Client: The target is DNA-binding protein HU-alpha from Halomonas.

Target sequence: MRKPELASAIAERADLSKDKASQVLNVILDEITGSVAKGQDVSLIGFGSFTVRERAARTGKNPQTGQPLTIPASKTVAFKPGKALKDAVAK

Starting binder: QSKSTEKAIRKLIKAILELAEEAEDEGVSEKETEEAIKLAIKLFRRLVKGGFSDEEARSAVVASFEIFFEMAKNQ

Structure prediction before any mutation:
């Protein structure tokens, strides 16, 4: 499903203009993005969750010099699908 | 904020809790429900700040959560 189709569904369900529904969808996407950037999980009831995973800093070696170097901590975002979505895919 | 805004937020929270109860068979946790309520309130406040009435913002947020839930069930 593309963004225009999702915006249309919101417009119908909430009795909003298409322009307002597009604004709603953009705000949702911006808020999900902003929350995960802050390290906060986001839950969409019955659909799934966006989670932030952290990998600790670790020590590696410079392949040219053999000297230790620090590989910095990193963050990734993961989507955890809910049961209904997992079941739909398994069919 | 105004009593109208507070009432709209209370109705929003109630609607999200009702969705979580409906989704109980899907294994939704209390933590996931709390996170969804936090998101819903943030969305509501941003929409009102962007020019939506309290009722439009509440309706839009609830509709969005209902659509996400339905999308998962109908796949």
């Amino acid at each position: 499903m593309r963004k225009p189709e999702l915006a249309s569904a919101i417009a119908e369900r909430a009795d909003l203009s298409k322009d307002k529904a597009s604004q709603v969808l953009n705000v949702i996407l911006d808020e999900i993005t902003g929350s995960v950037a802050k390290g906060q999980d986001v839950s969409l009831i019955g659909f799934g969750s966006f989670t932030v995973r952290e990998r600790a800093a670790r020590t590696g070696k410079n392949p040219q010099t053999g000297q230790p170097l620090t590989i910095p901590a990193s963050k990734t975002v993961a989507f955890k699908p809910g049961k209904a979505l997992k079941d739909a895919v398994a069919k | 904020q105004s009593k109208s805004t507070e009432k709209a937020i209370r109705k929003l929270i109630k609607a999200i809790l009702e969705l979580a109860e409906e989704a109980e068979d899907e294994g939704v946790s209390e933590k996931e429900t709390e996170e969804a309520i936090k998101l819903a309130i943030k969305l509501f406040r941003r929409l009102v700040k962007g020019g939506f009435s309290d009722e439009e913002a509440r309706s839009a947020v609830v509709a969005s959560f209902e659509i996400f839930f339905e999308m998962a069930k109908n796949q």

Consultant: All structures and outcomes here come from a structural model, so they are plausible but untested predictions.

Client: What does the binder mutant E35N/L47W/S64F/E70W do?

Consultant: It ranks far worse, with no reliable pose. In the starting binder, L47 on helix 2 rests against target V24 and V27, while on helix 3, S64 lies near target I10 and E70 forms a salt bridge with target R13. The new aromatic rings may crowd the interface, and the bridging charge is gone.

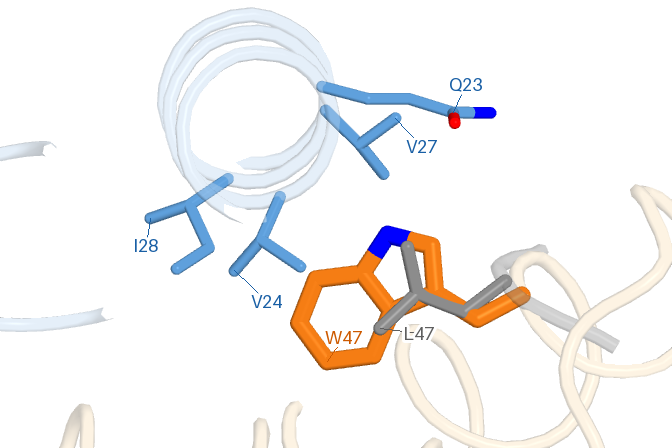
L47W beside target Q23, V24, V27 and I28, with the old side chain gray, the new one orange and target residues blue. In every panel, a dashed line is a polar contact in that particular model; the discussion ignores those that don't recur across predictions.

Client: How about L19M/A23V/E32D/E35R?

Consultant: Predicted binding is essentially unchanged. M19 on helix 1 reaches target I45, and D32 keeps a backbone hydrogen bond to target S43. R35 removes a like-charge pairing with target D41, but there is no net benefit, so the starting design remains the parent sequence.

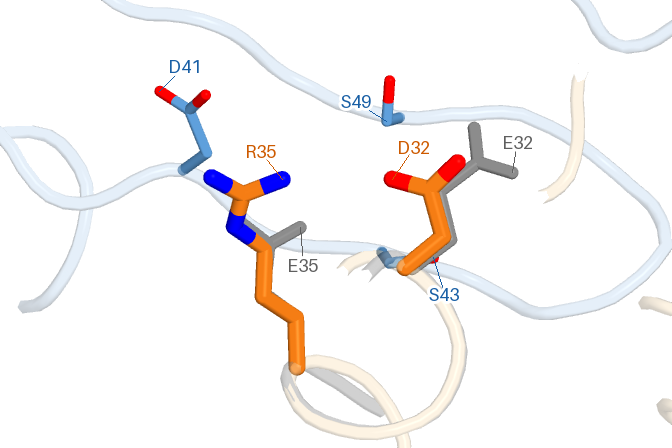
E32D/E35R with target D41, S43 and S49.

Client: And K42Q/F65H?

Consultant: This ranks about the same and is not kept. Q42 on helix 2 still leans on target E31 but loses the hydrogen bond to target Q40. Position 65 only grazes the target with either ring, which may explain the tolerance.

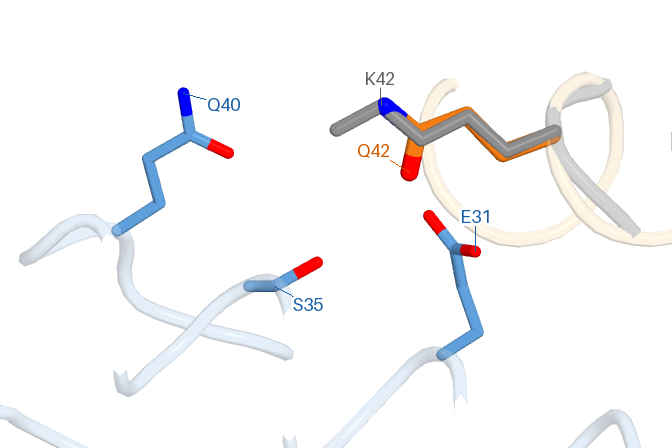
K42Q with target E31, S35 and Q40.

Client: What happens with E26D/R46F/I67M/F68W?

Consultant: There is a large predicted loss. F46 on helix 2 still meets target V27 but cannot keep the salt bridge to target E31, and D26 drops a hydrogen bond to the backbone of target A84. M67 and W68 reach additional target residues, L6 and F47 respectively, so broader contact is no guarantee of improvement.

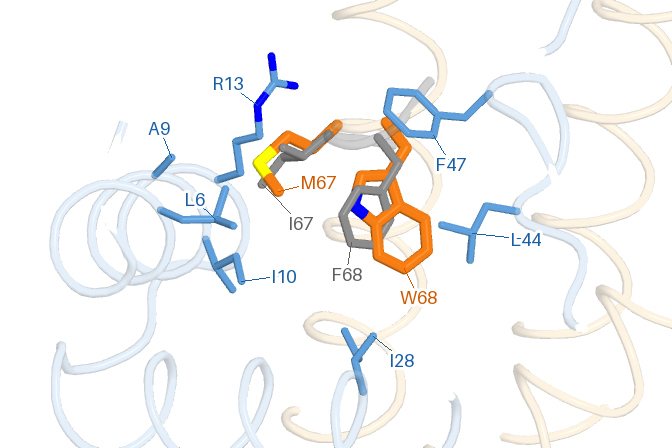
I67M/F68W with target L6, A9, I10, R13, I28, L44 and F47.

Client: What about E26K/E35R/E66K/I67V?

Consultant: Predicted binding holds level, and the parent sequence stays. R35 gains a salt bridge to target D41, while K66 gives one up with target R13. The shorter V67 retains target A9 and I10 but no longer reaches R13. These changes may offset each other.

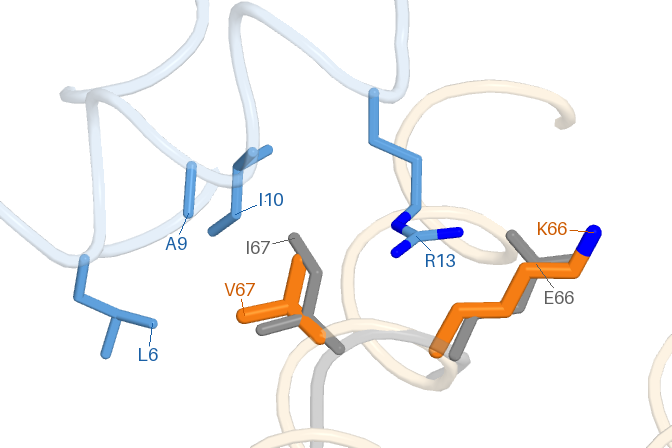
I67V/E66K with target L6, A9, I10 and R13.

Client: How does E26Y/L43G fare?

Consultant: It ranks better and becomes the parent sequence. Y26, in a loop, trades its hydrogen bond for packing against target K83 and A84. G43 on helix 2 gives up leucine's packing with target V27, I28 and E31. Meanwhile binder I16 and L19 meet target I45, and binder K31 pairs with target D41. Removing bulk may let the binder settle differently, though neither edit is tested alone.

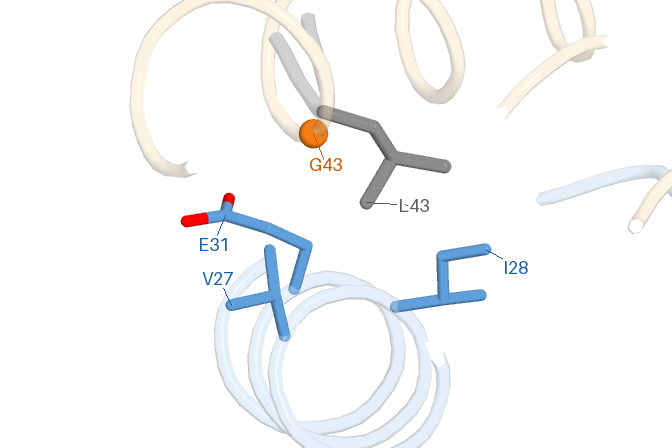
L43G with target V27, I28 and E31.

Client: What comes of E32I/E35D/R46I/E70P?

Consultant: Predicted binding is much weaker, and the model finds no convincing placement. The parent's R46 bridges to target D30 and E31, and its E70 to target R13. Neither replacement carries a charge, and proline may also disrupt helix 3.

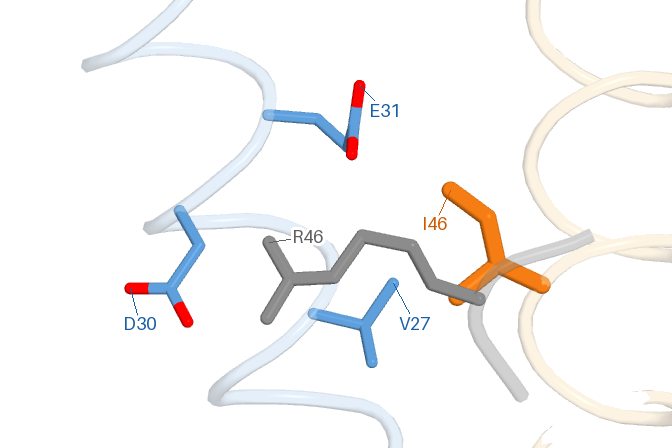
R46I with target V27, D30 and E31.

Client: And L19I/F52Y/E70R/A72I?

Consultant: This is predicted to bind far worse, with no dependable pose. R70 would put a positive charge near target R13. The parent's A72, on helix 3, nestles against target F47, A84 and L85, where isoleucine may not fit.

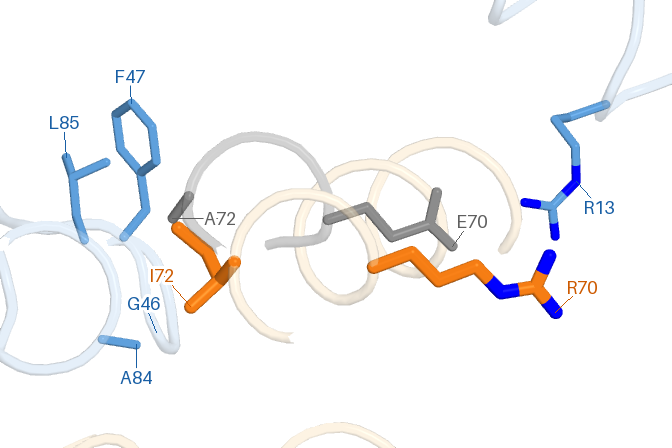
A72I/E70R with target R13, G46, F47, A84 and L85.

Client: What does E35F/K42E/E56R/K73R give?

Consultant: It gives a large predicted loss and leaves the pose uncertain. E42 would face negative target E31, and R56 would face positive target K20, previously a salt-bridge partner. Repulsion is a likely cause, and F35 cannot keep glutamate's hydrogen bond to target S43 either.

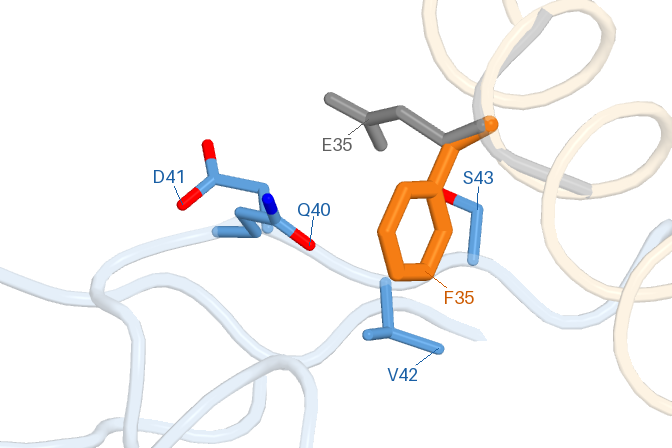
E35F laid onto the parent's pose, with target Q40, D41, V42 and S43.

Client: How about L19F/R46K/A63S/E66L?

Consultant: It ranks far worse. K46 keeps the salt bridge to target E31 but loses D30, and L66 loses its bridge to target R13. F19 and S63 retain their neighbours. Since an earlier mutant gave up the bridge at 66 without a net loss, I suspect arginine's forked tip matters at 46, though the contacts do not fully explain so large a drop.

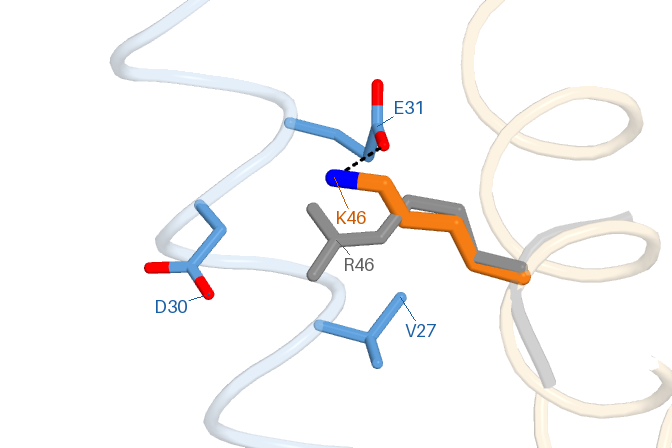
R46K with target V27, D30 and E31.

Client: What about Y26K/F52L/E70Q/A72S?

Consultant: Predicted binding is reduced. Neutral Q70 loses the salt bridge to target R13, K26 loses target K83, and L52, in a loop, only brushes target K20, Q23 and V24. A new hydrogen bond from S72 to the backbone of target G46 does not rescue the mutant.

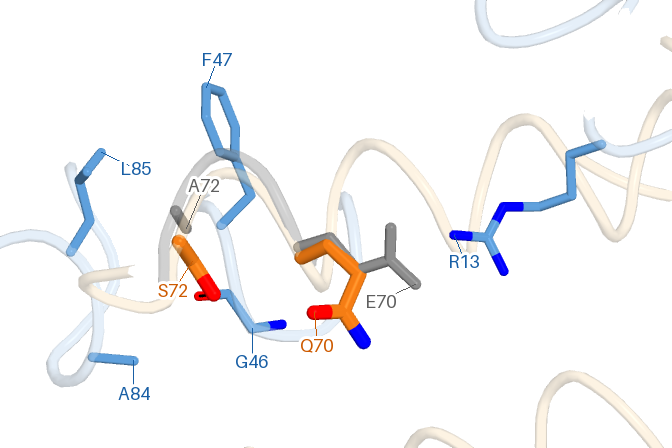
A72S/E70Q with target R13, G46, F47, A84 and L85.

Client: And G27D/K42R/G43S/A60G?

Consultant: That is a predicted gain, and all four edits enter the parent sequence. D27, in a loop, now touches target K83, a suitable partner for an acid. R42 stays against target E31, and S43 remains small. G60 loses its packing on target V24, but its helix 3 neighbours S59 and S64 now meet target A14 and I10, perhaps because the helix can sit closer.

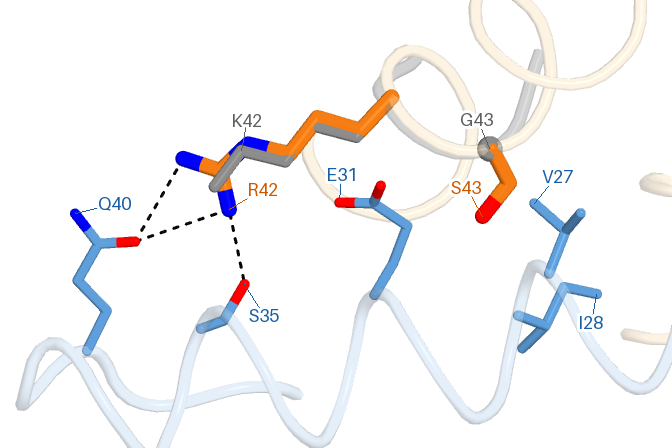
K42R/G43S with target V27, I28, E31, S35 and Q40.

Client: What happens with L19K/V61Q/F69L/A72L?

Consultant: Predicted binding is far weaker. Charged K19 leaves hydrophobic target I45, and L69 hardly reaches target G46, where the phenylalanine ring lay. Q61 adds contact with target I28 and L72 with G46, but the lost packing plausibly matters more.

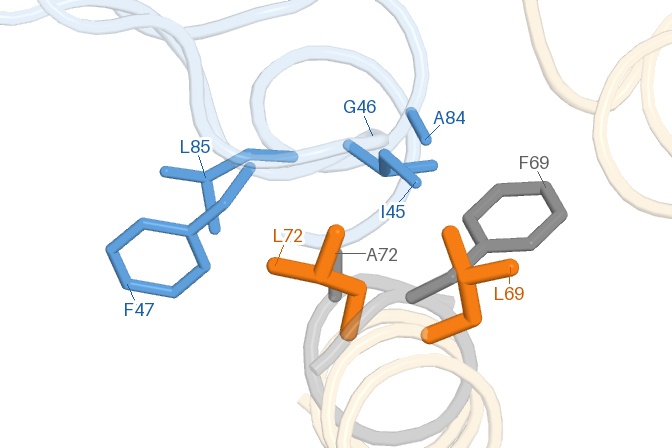
A72L/F69L with target I45, G46, F47, A84 and L85.

Client: How does E32N/S64A/I67Q/A72K do?

Consultant: It ranks worse. N32 and A64 keep their partners. Q67 hydrogen-bonds to target R13 but brings a polar group against target L6, A9 and I10, while K72 abandons target F47 and L85. Both of these patches probably prefer nonpolar side chains.

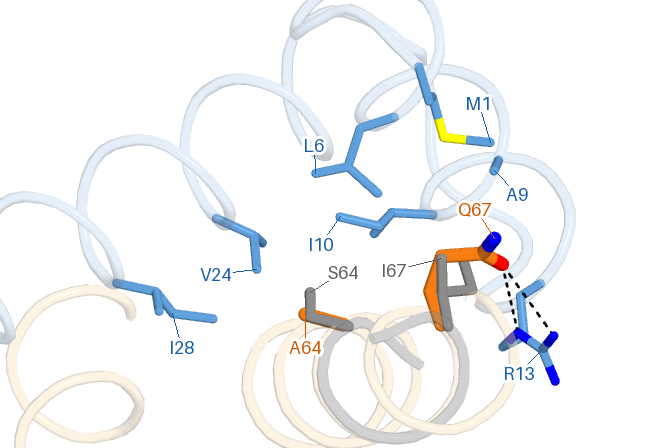
I67Q/S64A with target M1, L6, A9, I10, R13, V24 and I28.

Client: What about E35R/L47Y?

Consultant: The pair is predicted to bind worse. R35 forms a salt bridge with target D41, but binder K31 loses its own, so little may be gained. Y47 keeps target V24 and V27 and adds a hydrogen bond to V24's backbone. Because E35R appeared in two neutral mutants, the bulkier tyrosine is the likelier cause.

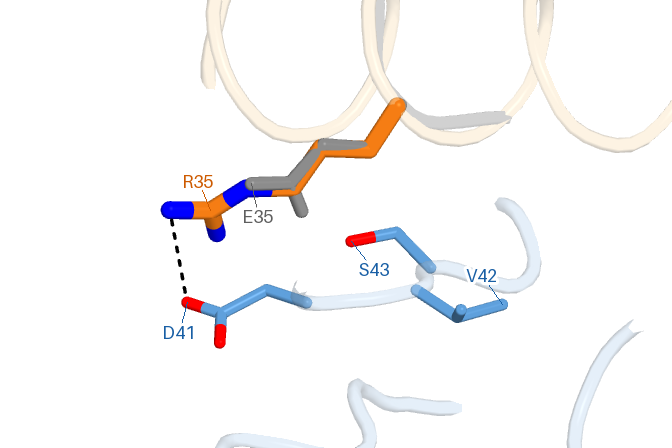
E35R with target D41, V42 and S43.

Client: And E32D/F52Y/A63L/F68I?

Consultant: The result is a predicted loss, despite new hydrogen bonds from D32 to target S43 and from Y52 to the backbone of target K20. I68 keeps target L44 and gains F47 but loses L6 and L25. L63 may push helix 3 away from target R13 and A14, since binder S59 and S64 also lose contact.

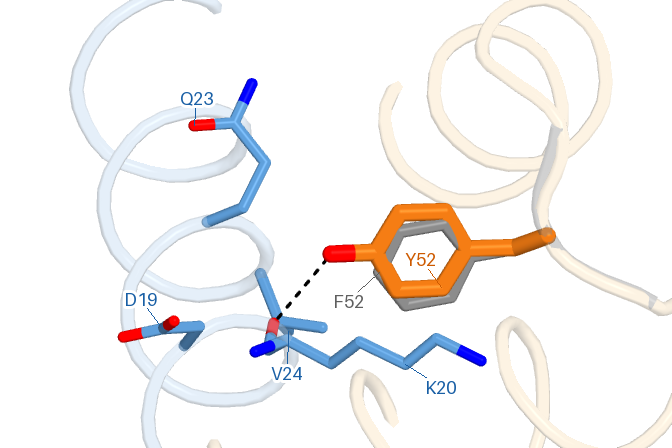
F52Y with target D19, K20, Q23 and V24.

Client: What does K14D/D25P/A36S/F52L do?

Consultant: Predicted binding is improved, and the edits are kept. S36 on helix 2 retains its packing on target I45 and adds hydrogen bonds to the backbone of target S43 and I45. Binder A20 and V28 also close on I45. D14 has no lasting target contact, P25 only skims target K83, and L52 packs against target K20 alone. Serine offers the clearest explanation, though it is not isolated.

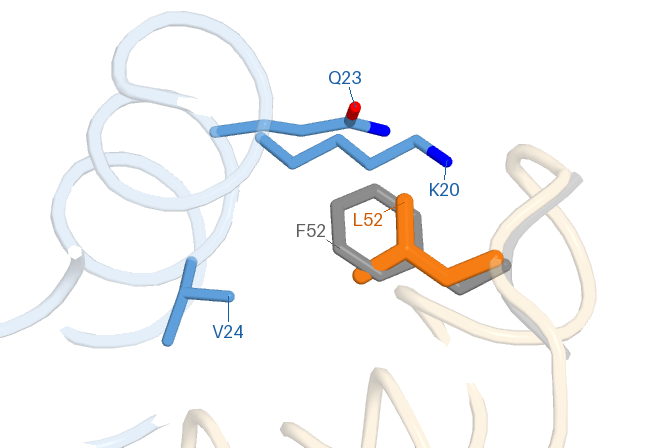
F52L with target K20, Q23 and V24.

Client: Which design comes out best overall?

Consultant: That mutant does, ranking far better than the start, with a confidently predicted interface. It carries K14D/D25P/E26Y/G27D/A36S/K42R/L43S/F52L/A60G.

Final binder: QSKSTEKAIRKLIDAILELAEEAEPYDVSEKETEESIKLAIRSFRRLVKGGLSDEEARSGVVASFEIFFEMAKNQ

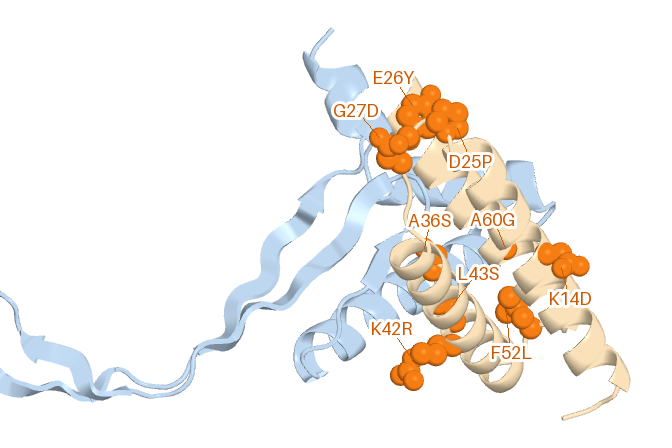
The final complex, with the target pale blue, the binder pale orange and side chains that differ from the start as orange spheres.

Client: So what does this target want from a binder?

Consultant: The predictions favor nonpolar packing flanked by matched charges, although edits came in groups and individual roles are inferred. Binder L19, A20 and V28 gather around target I45, and L47 covers target V24 and V27. On helix 3, I67 meets target A9 and I10, F68 meets L44 and F47, F69 covers G46, and a small A72 fits against F47 and L85.

For charge, they favor binder R42 and R46 at target E31, K31 at target D41, E56 at target K20, and E70 at target R13, with E66 apparently less essential. Binder Y26 and D27 suit the region around target K83. Small residues suit binder positions 43 and 60, and serine at 36 can reach the target's strand backbone.

They disfavor replacing binder R46, E70 or A72, reversing the charges at 42 and 56, and putting bulky side chains at 47, 63 or 64. An extra hydrogen bond or salt bridge is not enough when the surrounding fit suffers.